The starting design was a nanobody modelled against MAA8898_03561, a bacterial UPF0235 protein.

The target sequence: MTLPDLSDLATPGTTFDVRVTPKAARNEIRRDATGLRVSVTTVPEGGKATAAVIKLLAKAIGVPKSRIDLVRGETSRDKVFRITD

The starting nanobody: QVQLQESGGGLVQAGGSLRLSCAAAGRIPSNYSMGWFRQAPGKEREFVGTMFLPSDYTYYADSVKGRFIISRDNAKNTVYLQMNSLKPEDTAVYYCAALSGYHFSEKYAEYWGQGTQVTVSS

The two are predicted to dock like this:
């Protein structure tokens, strides 16, 4: 699995949009003109898809999962995350 | 506080070029994006392109991709929009904006310039 280099997002306080596709064929991140698109194989129920998205983002950004907060879109495919201290 | 001022607009024939400037007074936080937006008469303001400041990573609307180039000069605290191969459809008031974070939507814009008119004659 090859993830894009998202280390430019790592500064504390940075917010960013993510469009999530749950139950996808594979886990992946794409970075394009509409922002970040994250596909996860995980089902959407029980917050499992969000946890999988945070795991991929943490790896691509180069920060621990604990530094990535979901700010908006708990029940939406359109989510906003924030990098914390 | 950040204050933004666009300049460089004007009248140009189709196929021509213009370079817009967005000068910032004050320091733009390092985790911000600088965006360009435009509004034609009778239309909603639309995204043109952005630069995410930590990496200079740029994105452009499909309608301007390959023709418009965003750059910056940190010494002058200025962001530029080089507009090439201009078309009458590019006629609009162009605004620069400072967006909090990595975003492309104007809903994240915290600071706006006053706008500069670009008119492309056929």
């Amino acid at each position: 699995m090859t993830l894009p280099d998202l280390s430019d997002l790592a500064t504390p306080g940075t917010t960013f949009d993510v469009r999530v596709t749950p139950k996808a064929a594979r886990n992946e991140i794409r970075r394009d003109a509409t922002g970040l698109r994250v596909s996860v194989t995980t089902v959407p129920e029980g917050g499992k898809a969000t946890a999988a998205v945070i795991k991929l983002l943490a790896k691509a950004i180069g920060v621990p999962k604990s530094r990535i907060d979901l700010v908006r879109g708990e029940t939406s495919r359109d989510k906003v995350f924030r990098i914390t201290d | 506080q950040v204050q933004l001022q666009e300049s460089g607009g004007g009248l140009v024939q189709a196929g021509g070029s213009l370079r817009l400037s967005c000068a910032a007074a004050g320091r733009i936080p390092s985790n911000y994006s600088m965006g360009w937006f435009r509004q034609a008469p009778g239309k909603e303001r639309e995204f043109v392109g952005t630069m995410f400041l930590p990496s200079d990573y740029t994105y452009y609307a499909d309608s301007v991709k390959g023709r418009f180039i965003i750059s910056r000069d940190n010494a002058k605290n200025t962001v530029y929009l080089q507009m090439n191969s201009l078309k009458p459809e590019d006629t609009a008031v162009y605004y620069c904006a400072a967006l909090s974070g990595y975003h492309f939507s104007e809903k994240y814009a915290e600071y706006w310039g006053q706008g500069t008119q670009v008119t492309v004659s056929s």

Numbering runs sequentially along each chain, not by an antibody scheme. Every structure and outcome here was computed, reflecting a model's view of the interface rather than an experiment.

The nanobody's CDR3 lay along a target strand. Its Y102 paired backbones with target T15, packed against L9, F16 and R31, and hydrogen-bonded to R31. Next door, H103 hydrogen-bonded to target T15 and D17, and F104 rested on G35. In CDR2, F52 covered the target's helical D8 and L9, S55 hydrogen-bonded to D8, and Y57 and Y59 lay against target R31 to A33. From CDR1, N31 touched target T11 and T14.

## Variant 1: Y102L

Y102L, in CDR3, ranked worse than the starting design. Leucine kept the packing on target L9 and F16 and added a backbone bond to D17, but lost all contact with R31. Binder H103 gained packing on D17 while losing its bond to the T15 backbone. Giving up R31 plausibly cost more than the additions returned.

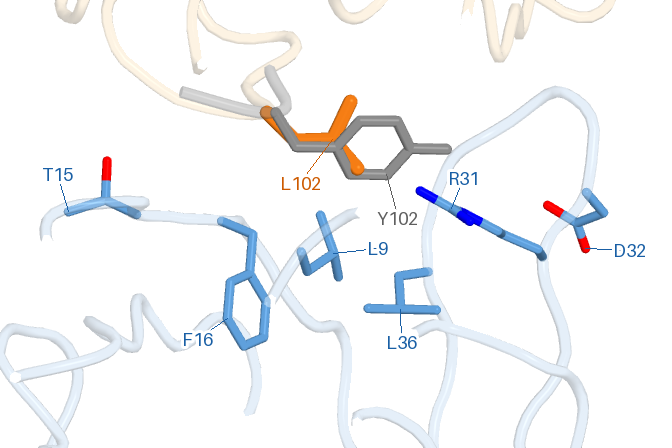
Y102L, with the old side chain gray, the new one orange, and target residues including L9, F16 and R31 blue. Only one of the repeated predictions is pictured each time, with dashes for its possible hydrogen bonds; the text follows the consensus of the predictions, so the two can differ.

## Variant 2: S55T

S55T, in CDR2, produced a large predicted loss. Serine had hydrogen-bonded to target D8, whereas the variant could not be placed with confidence. Threonine keeps the hydroxyl, so its extra methyl may have crowded the site or disturbed the loop.

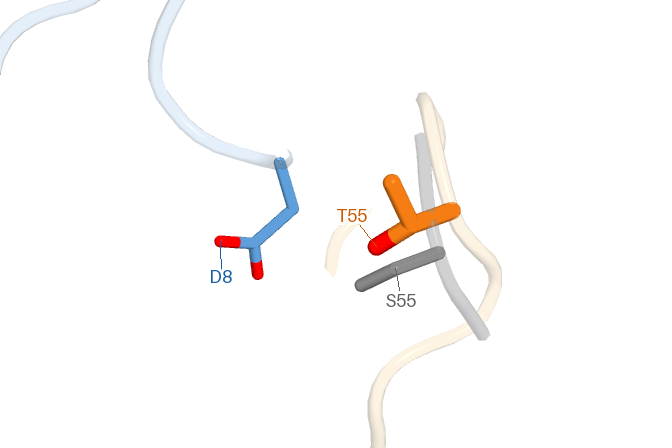
S55T beside target D8.

## Variant 3: Y102F

Y102F was disfavored by the calculation. Phenylalanine paired backbones with target T15 and D17 and still packed on F16, but let go of L9 and R31. Since only a hydroxyl was removed, that group probably helped hold the starting tyrosine against R31.

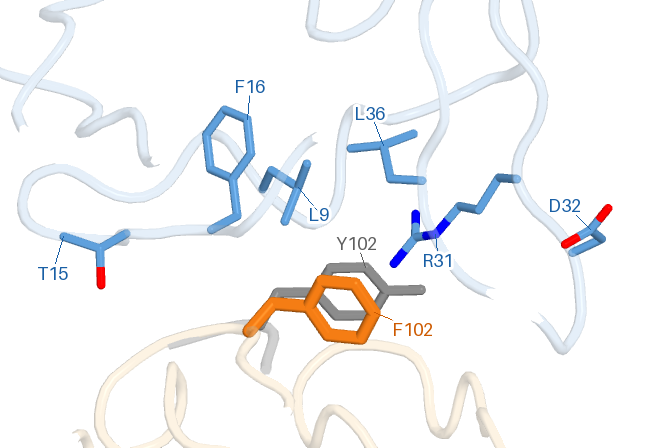
Y102F among target L9, T15, F16 and R31.

## Variant 4: G101D

With G101D, in CDR3, predicted affinity fell sharply. Glycine had only grazed target T15, and the aspartate variant had no reliable pose. Glycine fits tight spaces and allows unusual backbone angles, and either property could have mattered here.

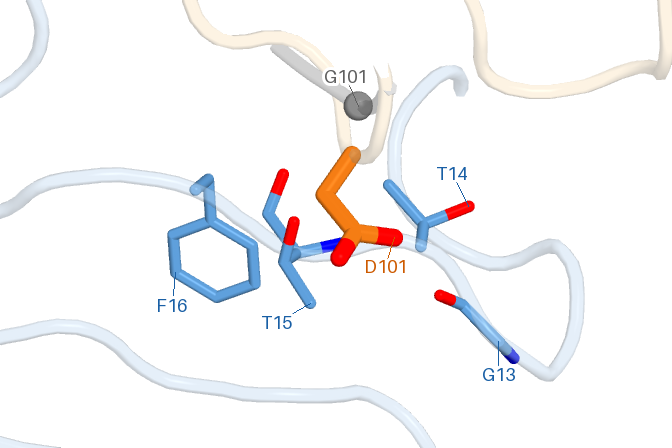
G101D laid onto the earlier design's pose, near target G13 to F16.

## Variant 5: K107E

K107E, in CDR3, gave a predicted gain and became the working design. Lysine had made no lasting contact with the target. Glutamate formed a salt bridge with target R72, and binder H103 gained packing on D17. Engaging R72 from a previously idle position may have helped.

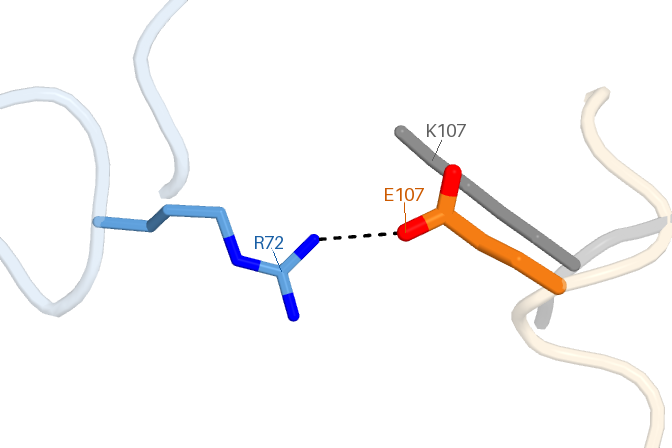
K107E beside target R72.

## Variant 6: S100E

S100E, also in CDR3, ranked below the working design. Serine and glutamate alike merely brushed target T15, so the contacts did not explain the difference.

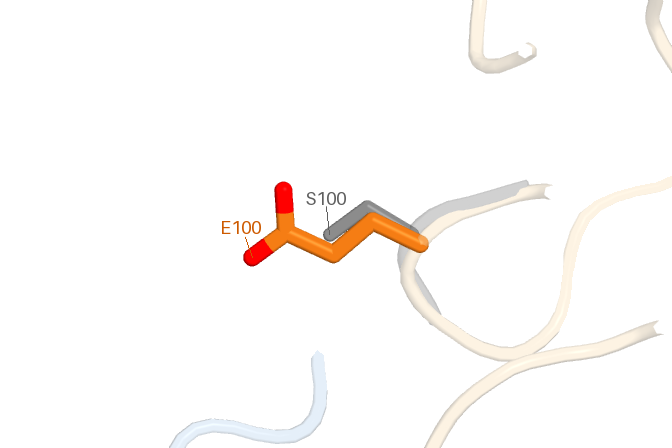
S100E, with no target residue close enough to be drawn.

## Variant 7: F104R

Predicted affinity rose with F104R, which joined K107E in the working design. By then the phenylalanine only skimmed target D17 and G35. Arginine bonded to D17 through its backbone, with no salt bridge.

The surroundings shifted too. Binder Y59 gained a hydrogen bond to target D17, and in the framework, Y60 paired backbones with A33 and K65 packed on T34. Binder Y57 and Y102 lost their hydrogen bonds to target R31, as did Y108 to R72. The benefit may have come from this reseating more than from the new charge.

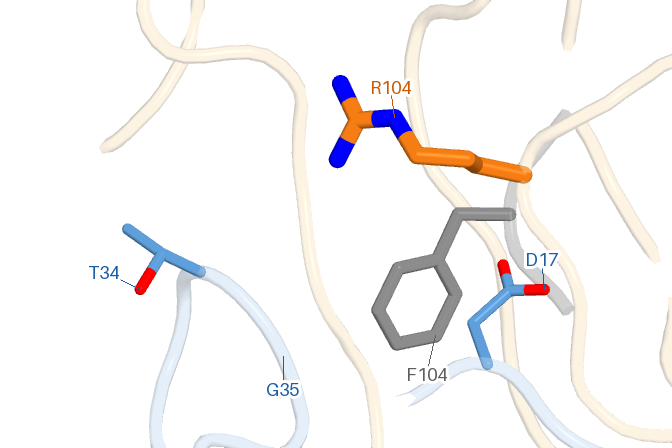
F104R near target D17, T34 and G35.

## Variant 8: N31Y and S55Y

Together, N31Y in CDR1 and S55Y in CDR2 were strongly disfavored by the calculation. The binder's asparagine had hydrogen-bonded to target T14, and its serine to D8. With bulky rings at both positions, no dependable pose emerged. Neither mutation was isolated, though the result echoed S55T.

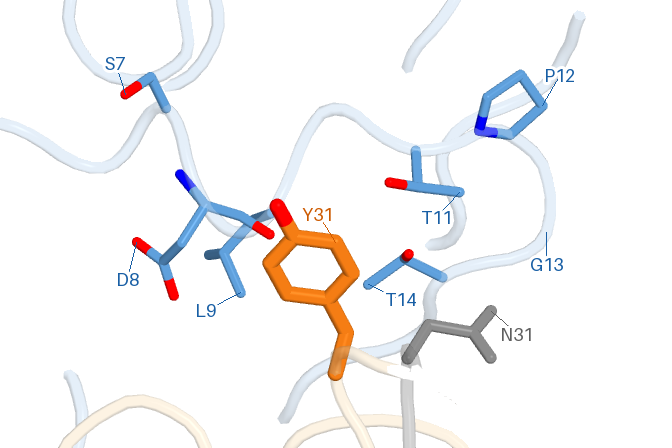
N31Y near target T11, P12, G13 and T14.

## Variant 9: Y59F and G101P

Y59F with G101P ranked far worse. The tyrosine had bonded to target D17 and packed along A33 to G35, while the glycine sat lightly against T15. The variant's placement was uncertain. Removing the hydroxyl or stiffening CDR3 with proline could each have been responsible.

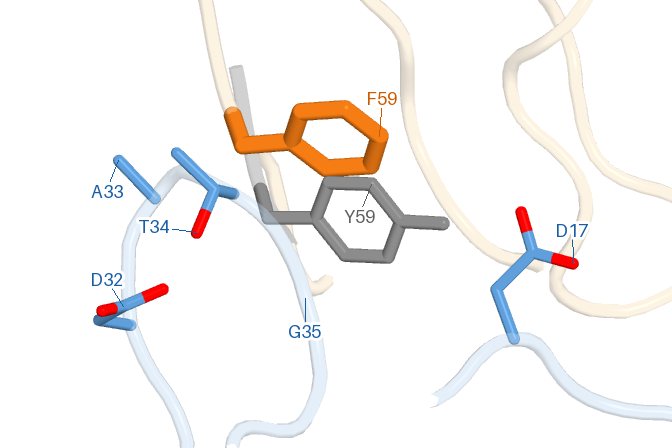
Y59F beside target D17 and D32 to G35.

## Variant 10: G101Y

G101Y brought a steep predicted loss. Glycine's light touch on target T15 again gave way to an unreliable pose. Charged and aromatic replacements had now fared alike, suggesting that the position needed glycine's small size or flexibility.

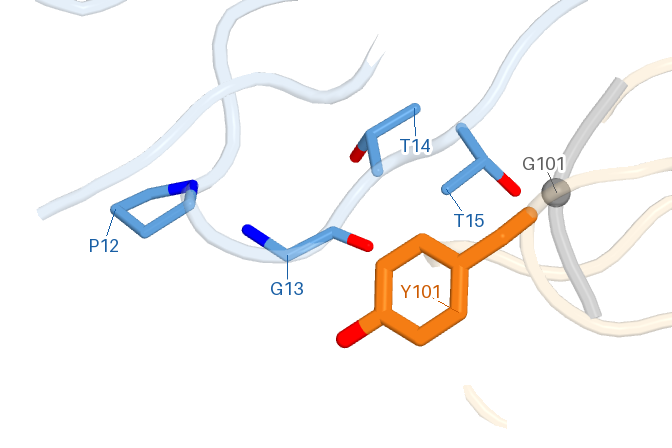
G101Y laid onto the earlier design's pose, near target P12 to T15.

## Variant 11: P54K and Y102L

For P54K with Y102L, predicted affinity was much higher, and both were carried into the working design. In CDR2, proline had scarcely reached target D8, whereas lysine packed against it, though without a salt bridge. Leucine kept tyrosine's backbone bonds to target T15 and D17 and its packing on F16, but lost L9. Binder Y57 gained packing on target D32 and hydrogen bonds to the backbones of D32 and G35.

Y102L alone had ranked worse in the starting design, but here tyrosine's hold on R31 was already gone, perhaps making it easier to replace. Removing proline may also have let CDR2 settle. With the background changed, neither mutation could take sole credit.

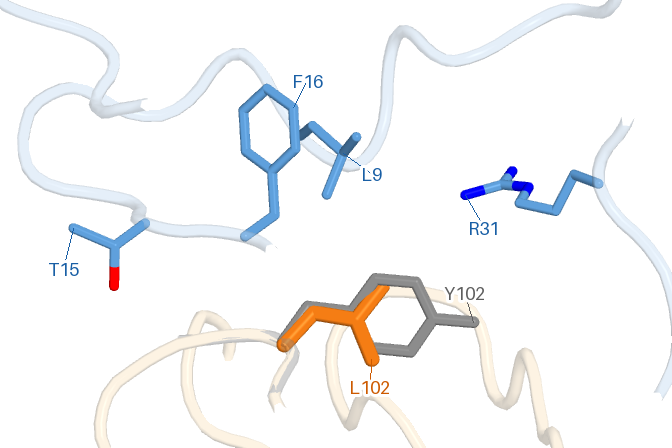
Y102L, made alongside P54K, near target L9, T15, F16 and R31.

## Variant 12: E107R

E107R left predicted affinity about level, and the working design kept glutamate. The salt bridge gave way to arginine packing on target R72, despite their like charges. Arginines can stack, so contact with R72 may have mattered more than opposite charge.

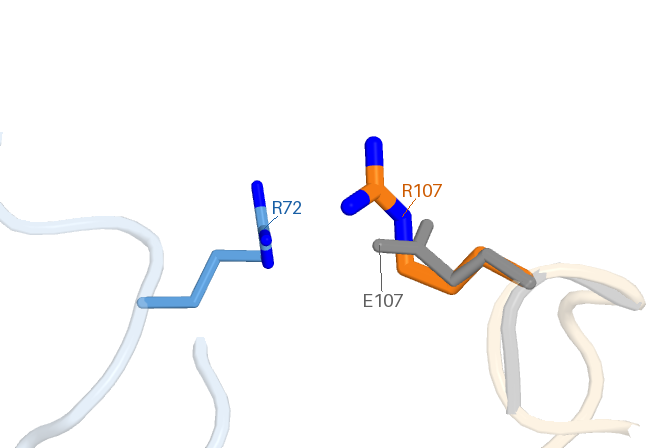
E107R beside target R72.

## Variant 13: S100R and R104Y

The CDR3 pair S100R and R104Y ranked much worse. Position 100 lost its backbone bond to target T15, and position 104 traded its backbone bond to D17 for packing on R67. Binder N31 lost its bond to target T14, and Y57 its packing on D32 and G35. The nanobody appeared to have shifted away from its site, though either mutation could have caused that.

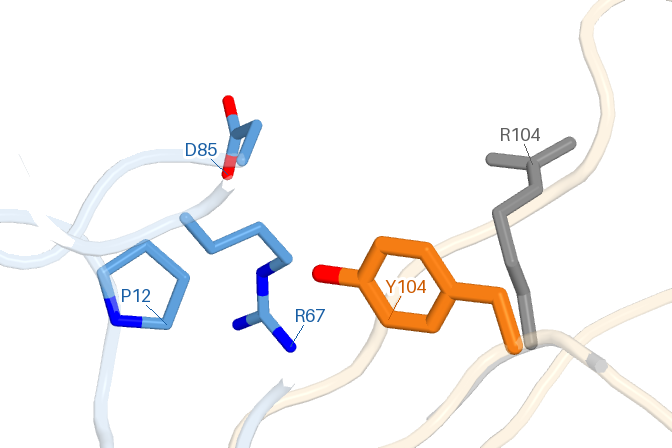
R104Y, with the old binder laid onto the new pose, near target P12, R67 and D85.

## Variant 14: S55H and H103F

Predicted affinity fell a long way with S55H and H103F. Serine had bonded to target D8, and the histidine at 103 to T15 and D17, bonds that a phenylalanine side chain cannot make. The variant had no trustworthy pose. Because position 55 had already proved sensitive, the cost of H103F itself remained unknown.

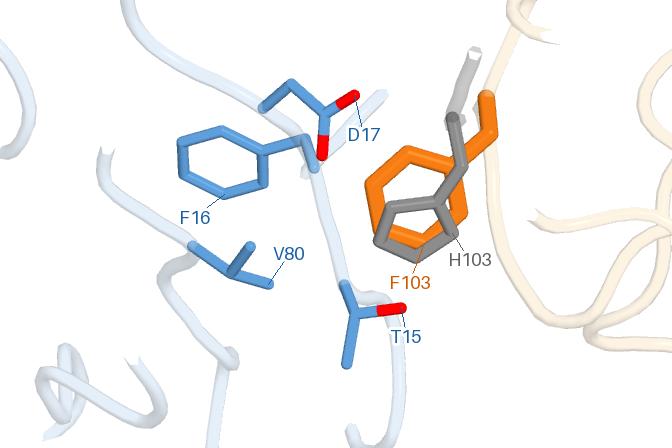
H103F among target T15, F16, D17 and V80.

## Variant 15: F52R and E110K

F52R in CDR2 with E110K in CDR3 gave a large predicted loss. Phenylalanine had packed on target D8, L9 and T14, while glutamate had no stable contact. The variant could not be positioned reliably. Putting a charge against L9 was a plausible cause, but the mutations were not separated.

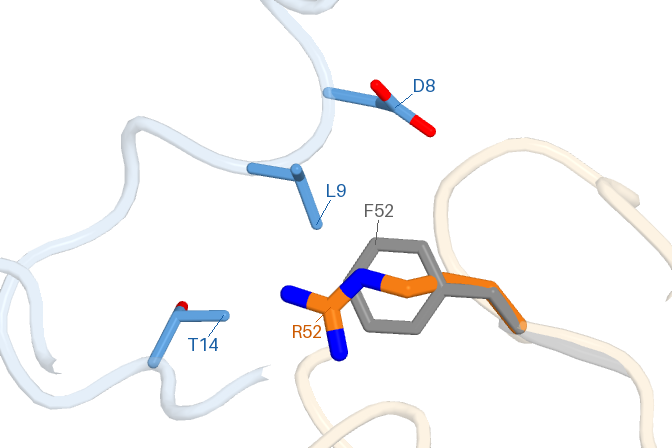
F52R laid onto the earlier design's pose, near target D8, L9 and T14.

## Variant 16: S55R

S55R was heavily disfavored by the calculation. Arginine replaced serine's hydrogen bond with a salt bridge to target D8. Binder Y59 gained packing on target R31 and R104 a bond to the T34 backbone, but Y57 lost its packing on D32 and its hold on G35. The longer side chain may have unseated CDR2, at a cost the salt bridge did not repay.

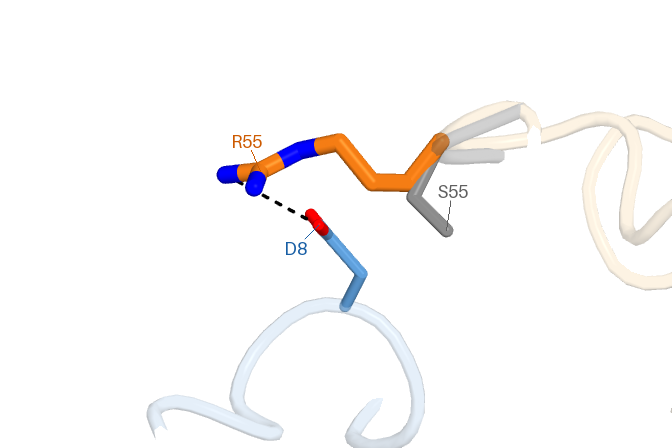
S55R beside target D8.

## What the target wants

The best design was variant 11, carrying P54K, Y102L, F104R and K107E. It ranked far better than the start, with a confidently predicted interface.

Its sequence: QVQLQESGGGLVQAGGSLRLSCAAAGRIPSNYSMGWFRQAPGKEREFVGTMFLKSDYTYYADSVKGRFIISRDNAKNTVYLQMNSLKPEDTAVYYCAALSGLHRSEEYAEYWGQGTQVTVSS

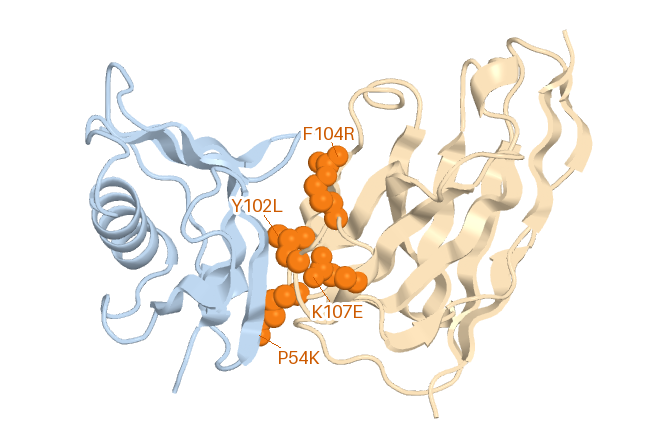
The final complex, with the target pale blue, the binder pale orange and side chains that differ from the start as orange spheres.

The predictions favored a CDR3 running along target T15 to D17, with backbone bonds from binder positions 100, 102 and 104 and a hydrogen-bonding histidine at 103. Position 102 held a hydrophobic side chain against target F16: tyrosine was preferred while it reached R31, and leucine served later alongside K54. Arginine was favored over phenylalanine at 104, and glutamate or arginine could engage target R72 from 107.

In CDR2, the favored design placed aromatic F52 over target D8 and L9, with K54 and a small, hydrogen-bonding S55 at D8. Its Y57 and Y59, supported by framework Y60 and K65, lined target R31 to G35, and CDR1's N31 bonded to T14. Several of these residues were changed only in pairs or not at all, so their individual needs remained uncertain.

Above all, the predictions favored leaving binder S55 and G101 alone, since every variant that replaced either ranked far worse. They also argued against long, charged side chains at 100, and against pursuing a salt bridge at the expense of the surrounding fit.